User: My target is a response regulator receiver protein from Isosphaeraceae, possibly just one domain of it.

Target sequence: MIATCSHTLLITADDPDARELLREILEPIGFRTWLAESGEQAIDIIRSTDIHLCLMEFHLPRLSGLEAARISRDIKADLPTILLTGEPDATLLRRALEARIYCVLPTPPTRDLVVYHVHRALRKVPPPRWNPSALPPPTDPPVPGSVTIPNGWRQP

Starting minibinder, 73 residues: MEEKEKKELIEKLEKLYEEAKKRGLSSSEKAFYLSSKADEIIYALLERNPDKAELYVEFMMYLWKLIKKLQKQ

What is the site like?

Reply: It combines hydrophobic target residues, including L93, L97, V104, P106 and Y116, with charged ones such as R94, D112 and R120. Binder helix 2 lays F32, S36, D39 and Y43 along the target helix bearing Y116 and R120. Binder helix 3 gathers V57, M60, M61 and W64 around target L93. All structures and binding effects here are computed, not measured, and may be mistaken.

User: What does the first step, A53Q+M61R+W64Q, do to the binder?

Reply: Computed binding goes down sharply. Binder M61 originally rests against target D89 and L93, and W64 against target P88, L93, V104 and P106. The variant cannot be placed reliably, but polar replacements plausibly suit this mostly hydrophobic patch poorly.

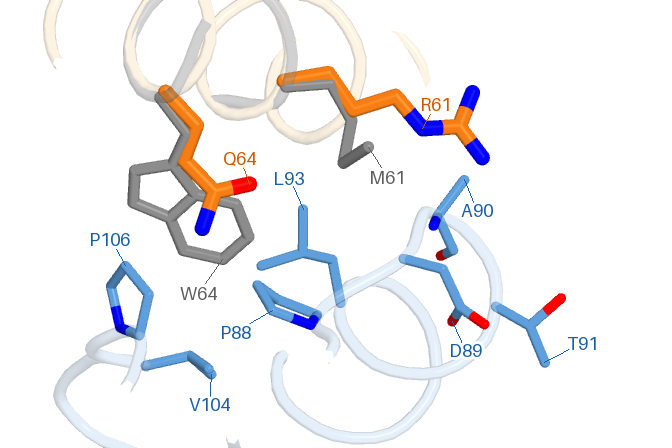
W64Q and M61R overlaid on the earlier pose near target P88, L93 and V104, with old side chains gray, new ones orange and target residues blue. In every panel, a dashed line is a polar contact in that particular model; the discussion ignores those that don't recur across predictions.

User: What about Y43Q+M60F+M61K?

Reply: The predicted effect is strongly negative. In the starting binder, Y43 touches target R120, while both methionines meet target L93. No dependable pose emerges, so crowding from phenylalanine or charge from lysine is only a possible explanation.

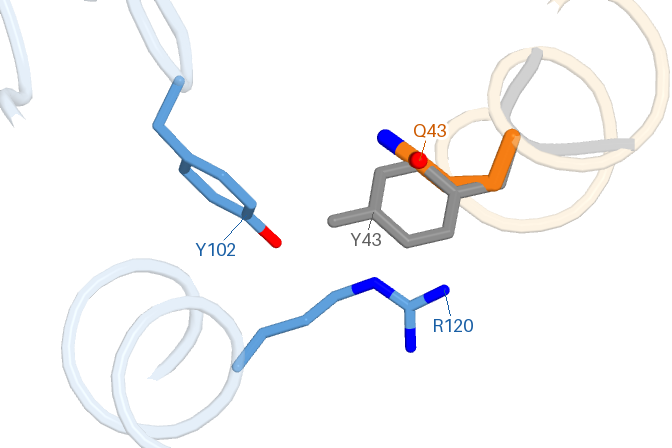
Y43Q overlaid on the earlier pose beside target Y102 and R120.

User: And F32Y+M61K?

Reply: Predicted binding is reduced. Binder F32, which lies against target D112 and Y116, gains a hydroxyl, and position 61 again becomes charged. The new contacts are uncertain, and either mutation could be responsible.

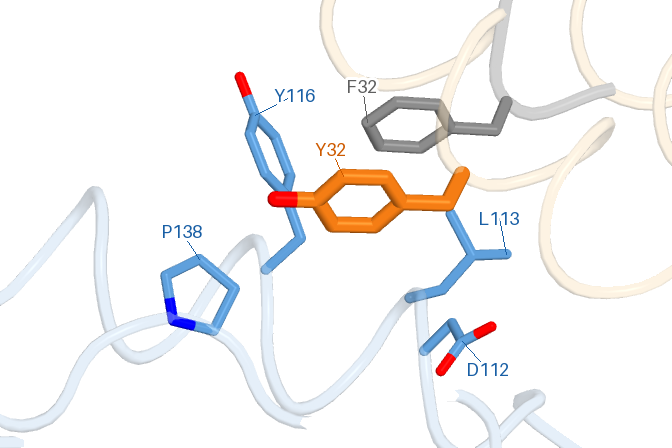
F32Y with target D112, L113 and Y116.

User: How does F32Y+S36D+A53L fare?

Reply: It is predicted to be highly deleterious. Binder S36 sits against target Y116, and A53 grazes target L97. Aspartate may be costly beside an aromatic ring, though there is no trustworthy pose to check.

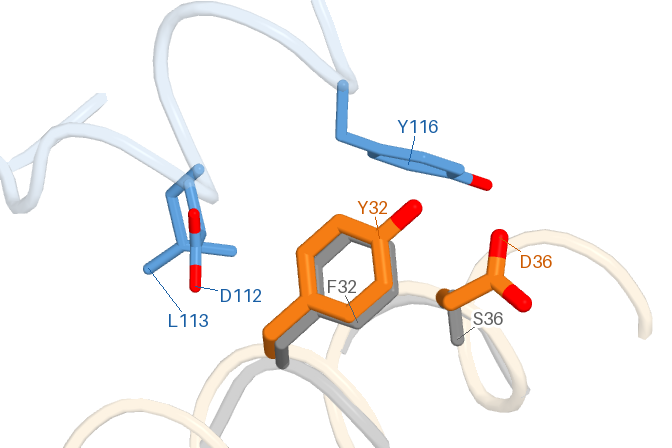
F32Y and S36D overlaid on the earlier pose near target D112, L113 and Y116.

User: What happens with S36A+Y56H+W64Y?

Reply: Computed binding goes down. Binder A36 and H56 still touch target Y116 and L97, respectively. Y64 retains most of tryptophan's partners but trades packing against target V104 for a hydrogen bond to its backbone. Elsewhere, binder S35 gains target L113 and Y43 loses target R120. The smaller rings may bury less hydrophobic surface.

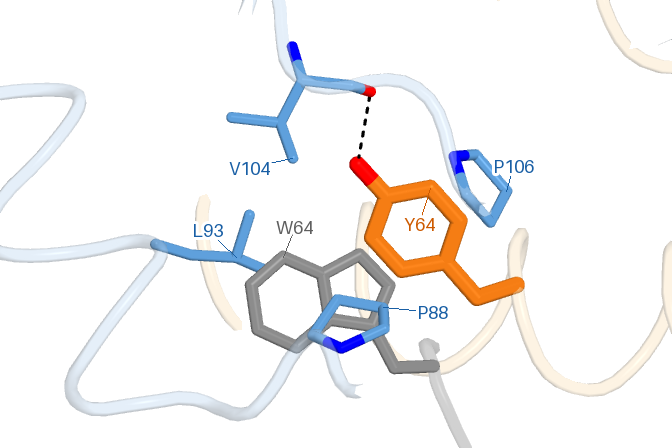
W64Y among target P88, L93, V104 and P106.

User: And F32Y+S36G+V57A?

Reply: The predicted effect is negative. Binder V57 normally nestles among target A90, L93 and R94. Alanine could leave a gap there, and glycine could loosen helix 2, but the variant's placement is unresolved.

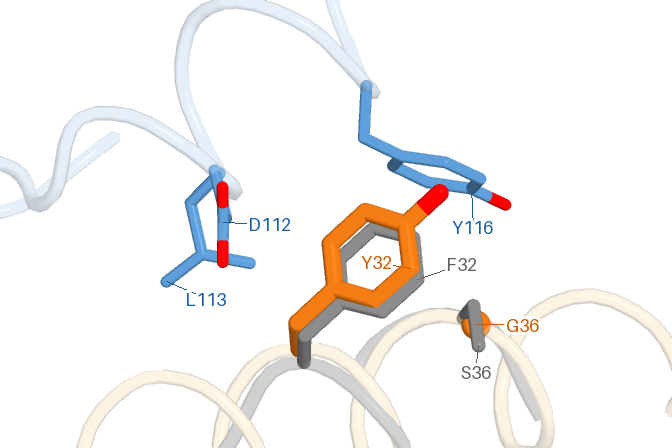
F32Y and S36G overlaid on the earlier pose by target D112, L113 and Y116.

User: What does F32Y+L46E+Q71N do?

Reply: Predicted binding is reduced, so the starting binder remains the best design so far. The pose shifts: binder Y32 keeps target D112 but loses Y116, and binder D39 stops packing against target R120. Neither E46 nor N71 makes a lasting contact. Tyrosine at 32 is a recurring suspect, though never tested alone.

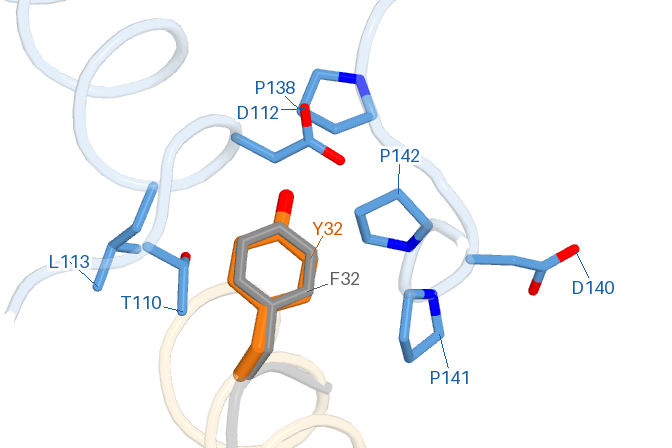
F32Y near target D112 and L113, with the old binder overlaid on the new pose.

User: What about S28D+S35F+Q71R?

Reply: Computed binding goes up, making this the best design so far. All three original residues only skim the target. Now binder D28 meets target T110, F35 packs against target L105, P106 and L113, and R71 hydrogen-bonds to the backbone of target T107 and P108.

As the pose shifts, binder F32 gains target L113, while D39 loses its hydrogen bond to target Y116, and both D39 and Y43 lose packing against target R120. Covering a hydrophobic patch and reaching backbone carbonyls probably outweighs those losses, although no single mutation can take the credit. All three carry forward.

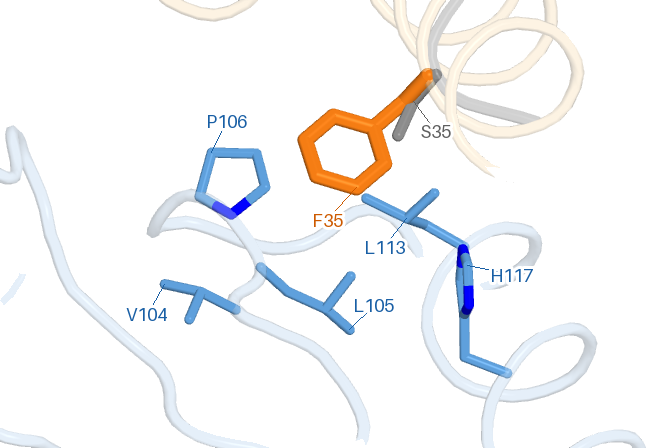
S35F near target L105, P106 and L113, with the old binder overlaid on the new pose.

User: From there, what does D28T+E40M+E47K do?

Reply: The predicted effect is strongly negative. Binder T28 only brushes target T110, W64 loses a contact with target T85, and M40 and K47 find no steady partner. These modest changes do not explain so large a drop.

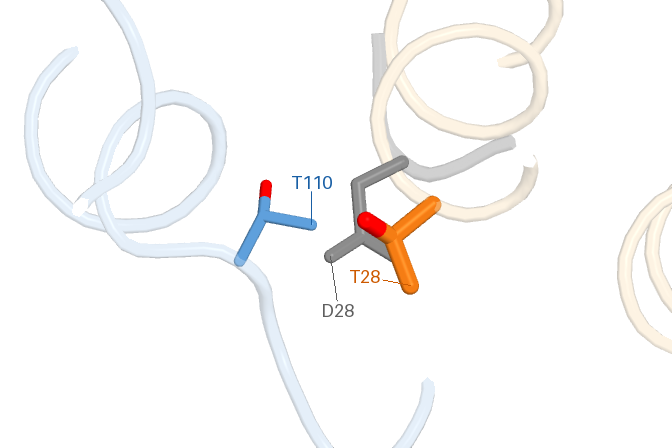
D28T beside target T110.

User: How about Y56Q+R71K?

Reply: Predicted binding is greatly reduced. Lysine keeps the charge but loses the hydrogen bonds to target T107 and P108, suggesting that arginine's reach and branched tip matter. In the shifted pose, binder Q56 also has little contact with target L97, and M60 leaves target L93.

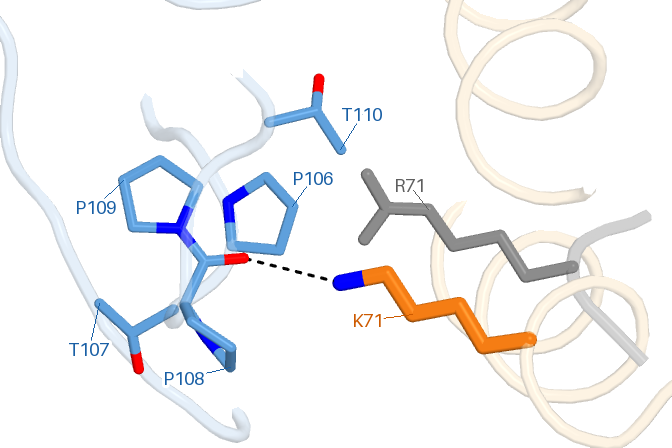
R71K alongside target P106, T107 and P108.

User: And D39F+Y43R+W64S?

Reply: Computed binding goes down steeply. The binder repositions, and F39 finds hydrophobic partners including target L93, L97 and V104, but the salt bridge to target R120 is gone. Binder R43 brings a like charge near that arginine, and S64 gives up tryptophan's broad packing. The new contacts apparently cannot compensate.

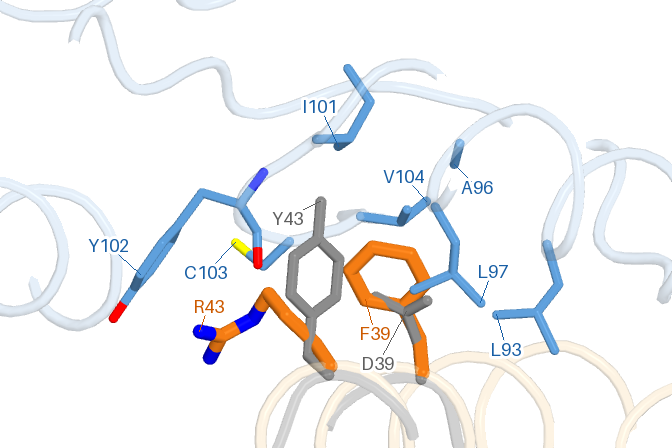
D39F and Y43R near target L93, L97 and Y102, with the old binder overlaid on the new pose.

User: What comes of F32W+M61K+R71M?

Reply: This step is predicted to be severely deleterious. Methionine cannot reproduce binder R71's hydrogen bonds, lysine puts charge where M61 meets target L93, and tryptophan enlarges the ring at 32. Without a reliable pose, these remain candidate causes.

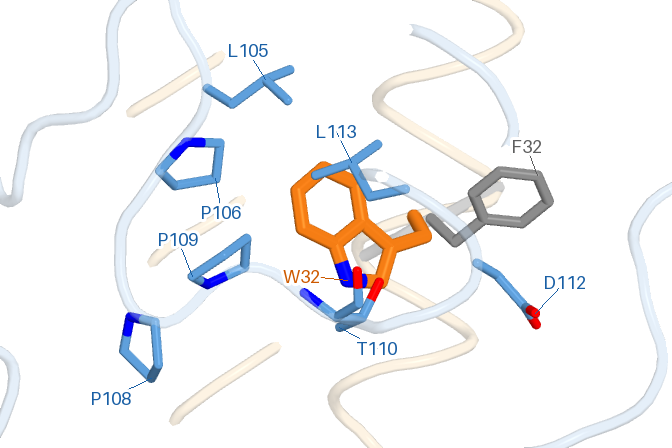
F32W overlaid on the earlier pose near target T110, D112 and L113.

User: What about E29V+F32K+S36Y?

Reply: Predicted binding is much reduced. Binder F32 spans target D112, L113 and Y116, whereas K32 keeps only D112 in a shifted pose. Binder Y36 scarcely touches target Y116, and V29 adds little. Lost hydrophobic packing is a likely cause.

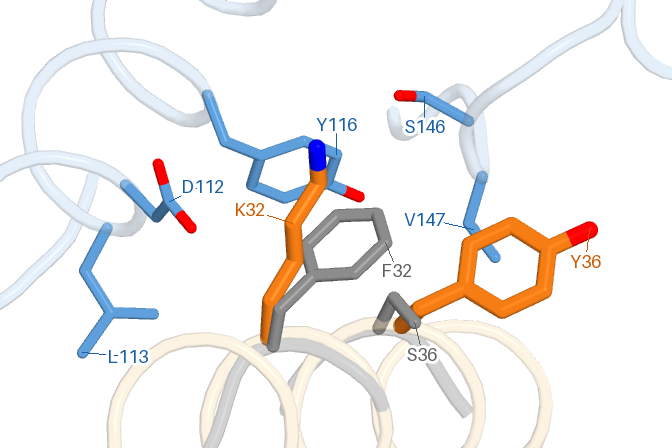
F32K and S36Y near target D112, L113 and Y116, with the old binder overlaid on the new pose.

User: And D28E+I67L?

Reply: Predicted binding is essentially unchanged. The pose moves, but binder E28 preserves the contact with target T110, and L67 reaches target P106, where isoleucine has no steady contact. These conservative mutations seem tolerated together, but neither is kept.

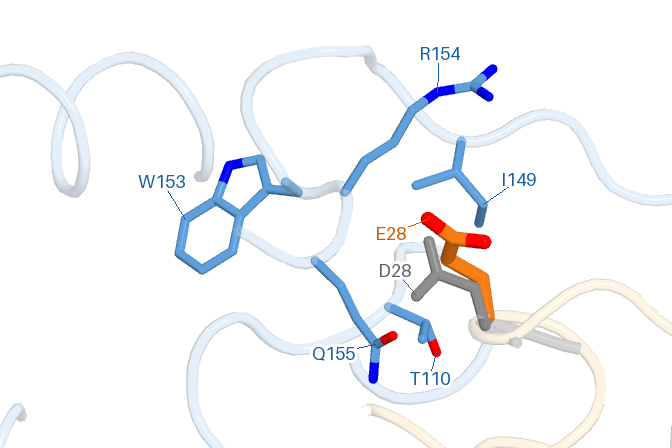
D28E near target T110, with the old binder overlaid on the new pose.

User: How does F32V+E40R+E47R turn out?

Reply: The predicted effect is negative. In an altered pose, binder V32 holds target D112 and L113 but loses Y116, perhaps because valine is too short. Binder R47 picks up target P132, while R40 has no stable partner. The two charge reversals may also contribute.

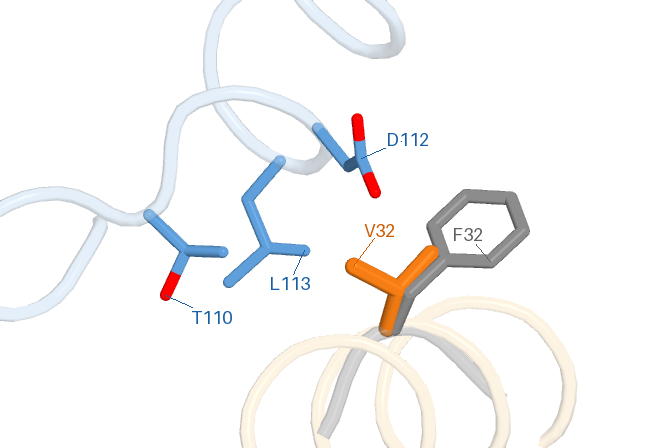
F32V near target D112 and L113, with the old binder overlaid on the new pose.

User: What does S36M+E40W+W64Q do?

Reply: Computed binding goes far down. In the best design so far, W64 covers target T85, E87, P88 and V104 through P106. Glutamine probably cannot replace that broad ring, although the variant's arrangement is too uncertain to tell.

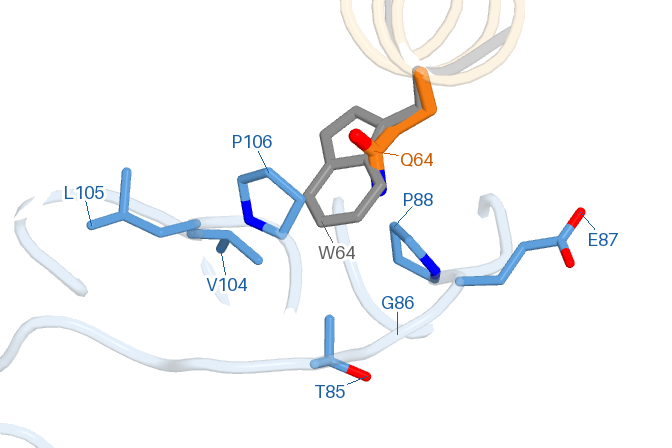
W64Q overlaid on the earlier pose among target T85, P88, V104 and P106.

User: And E47W+M61H?

Reply: The pair is predicted to be strongly deleterious. Binder W47 gains target Y102, but M61's packing against target D89, A90 and L93 dwindles to glancing contacts with P88 and L93. Binder W64 also loses target T85. Histidine may fit less well than flexible, nonpolar methionine.

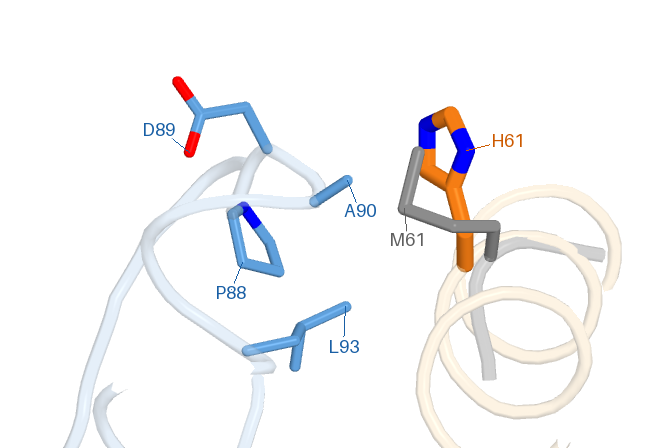
H61 from the M61H mutation beside target P88, D89, A90 and L93.

User: What about S36V+Y43D?

Reply: Predicted binding is improved, and both mutations join the best design so far. Binder V36 keeps serine's contact with target Y116 while offering more nonpolar surface. D43 exchanges packing against target Y102 for a salt bridge with R120, and binder D39 gains a hydrogen bond to target H117. Charge pairing and packing could both help.

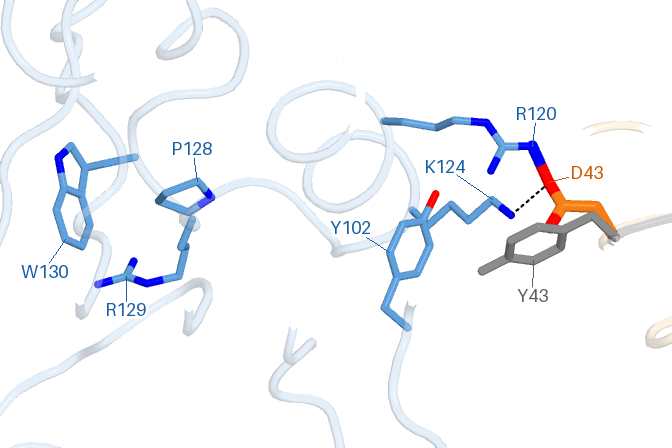
Y43D with target Y102, R120 and K124.

User: What happens with A31L+Y56T+I67V?

Reply: This step is predicted to be beneficial, and all three mutations are kept. Binder L31 and V67 reach target L113 and P106, respectively, from positions that had no steady contact. T56 still meets target L97, while binder K68 switches from a salt bridge to packing with target E87. Wider hydrophobic coverage plausibly explains the gain.

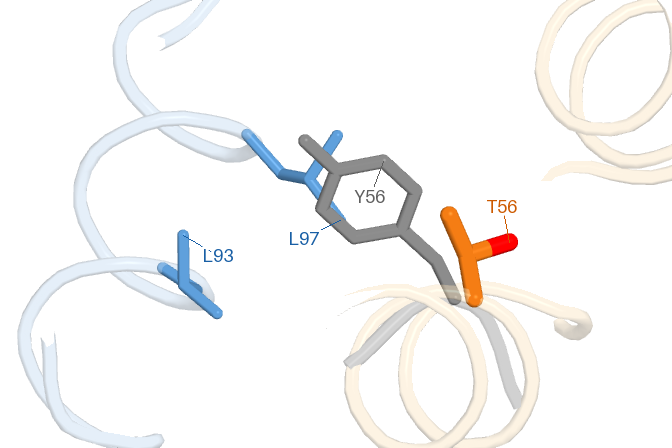
Y56T beside target L93 and L97.

User: Which design is best overall?

Reply: It carries S28D+A31L+S35F+S36V+Y43D+Y56T+I67V+Q71R. Its predicted binding is greatly improved over the start, and its interface is modelled with confidence.

Final sequence: MEEKEKKELIEKLEKLYEEAKKRGLSSDEKLFYLFVKADEIIDALLERNPDKAELTVEFMMYLWKLVKKLRKQ

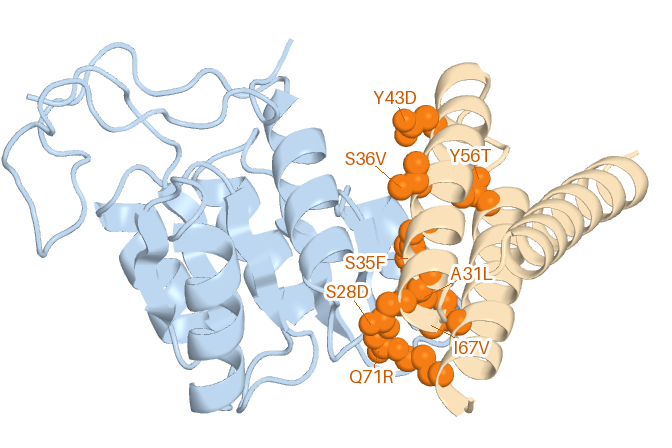
The final complex, with the target pale blue, the binder pale orange and side chains that differ from the start as orange spheres.

User: So what does this target want from a binder?

Reply: The predictions favor a broad hydrophobic face, although mutations come in groups, so individual roles are inferred. On binder helix 2, that means aliphatic L31 and aromatic F32 and F35 around target L113, with compact V36 against target Y116. On helix 3, it means nonpolar V57, M60 and M61 around target L93, a large W64 ring over target P88 and V104 through P106, and V67 beside that proline. Binder position 56 can be as small as threonine while touching target L97.

Around that face, the predictions favor acidic binder residues at 39 and 43 for target R120, at 54 for target R94 and at 28 beside target T110, plus arginine at 71 for the backbone of target T107 and P108. They disfavor polar or charged replacements at binder 61, smaller side chains at 64, replacing F32 or R71, and positive charge facing target R120.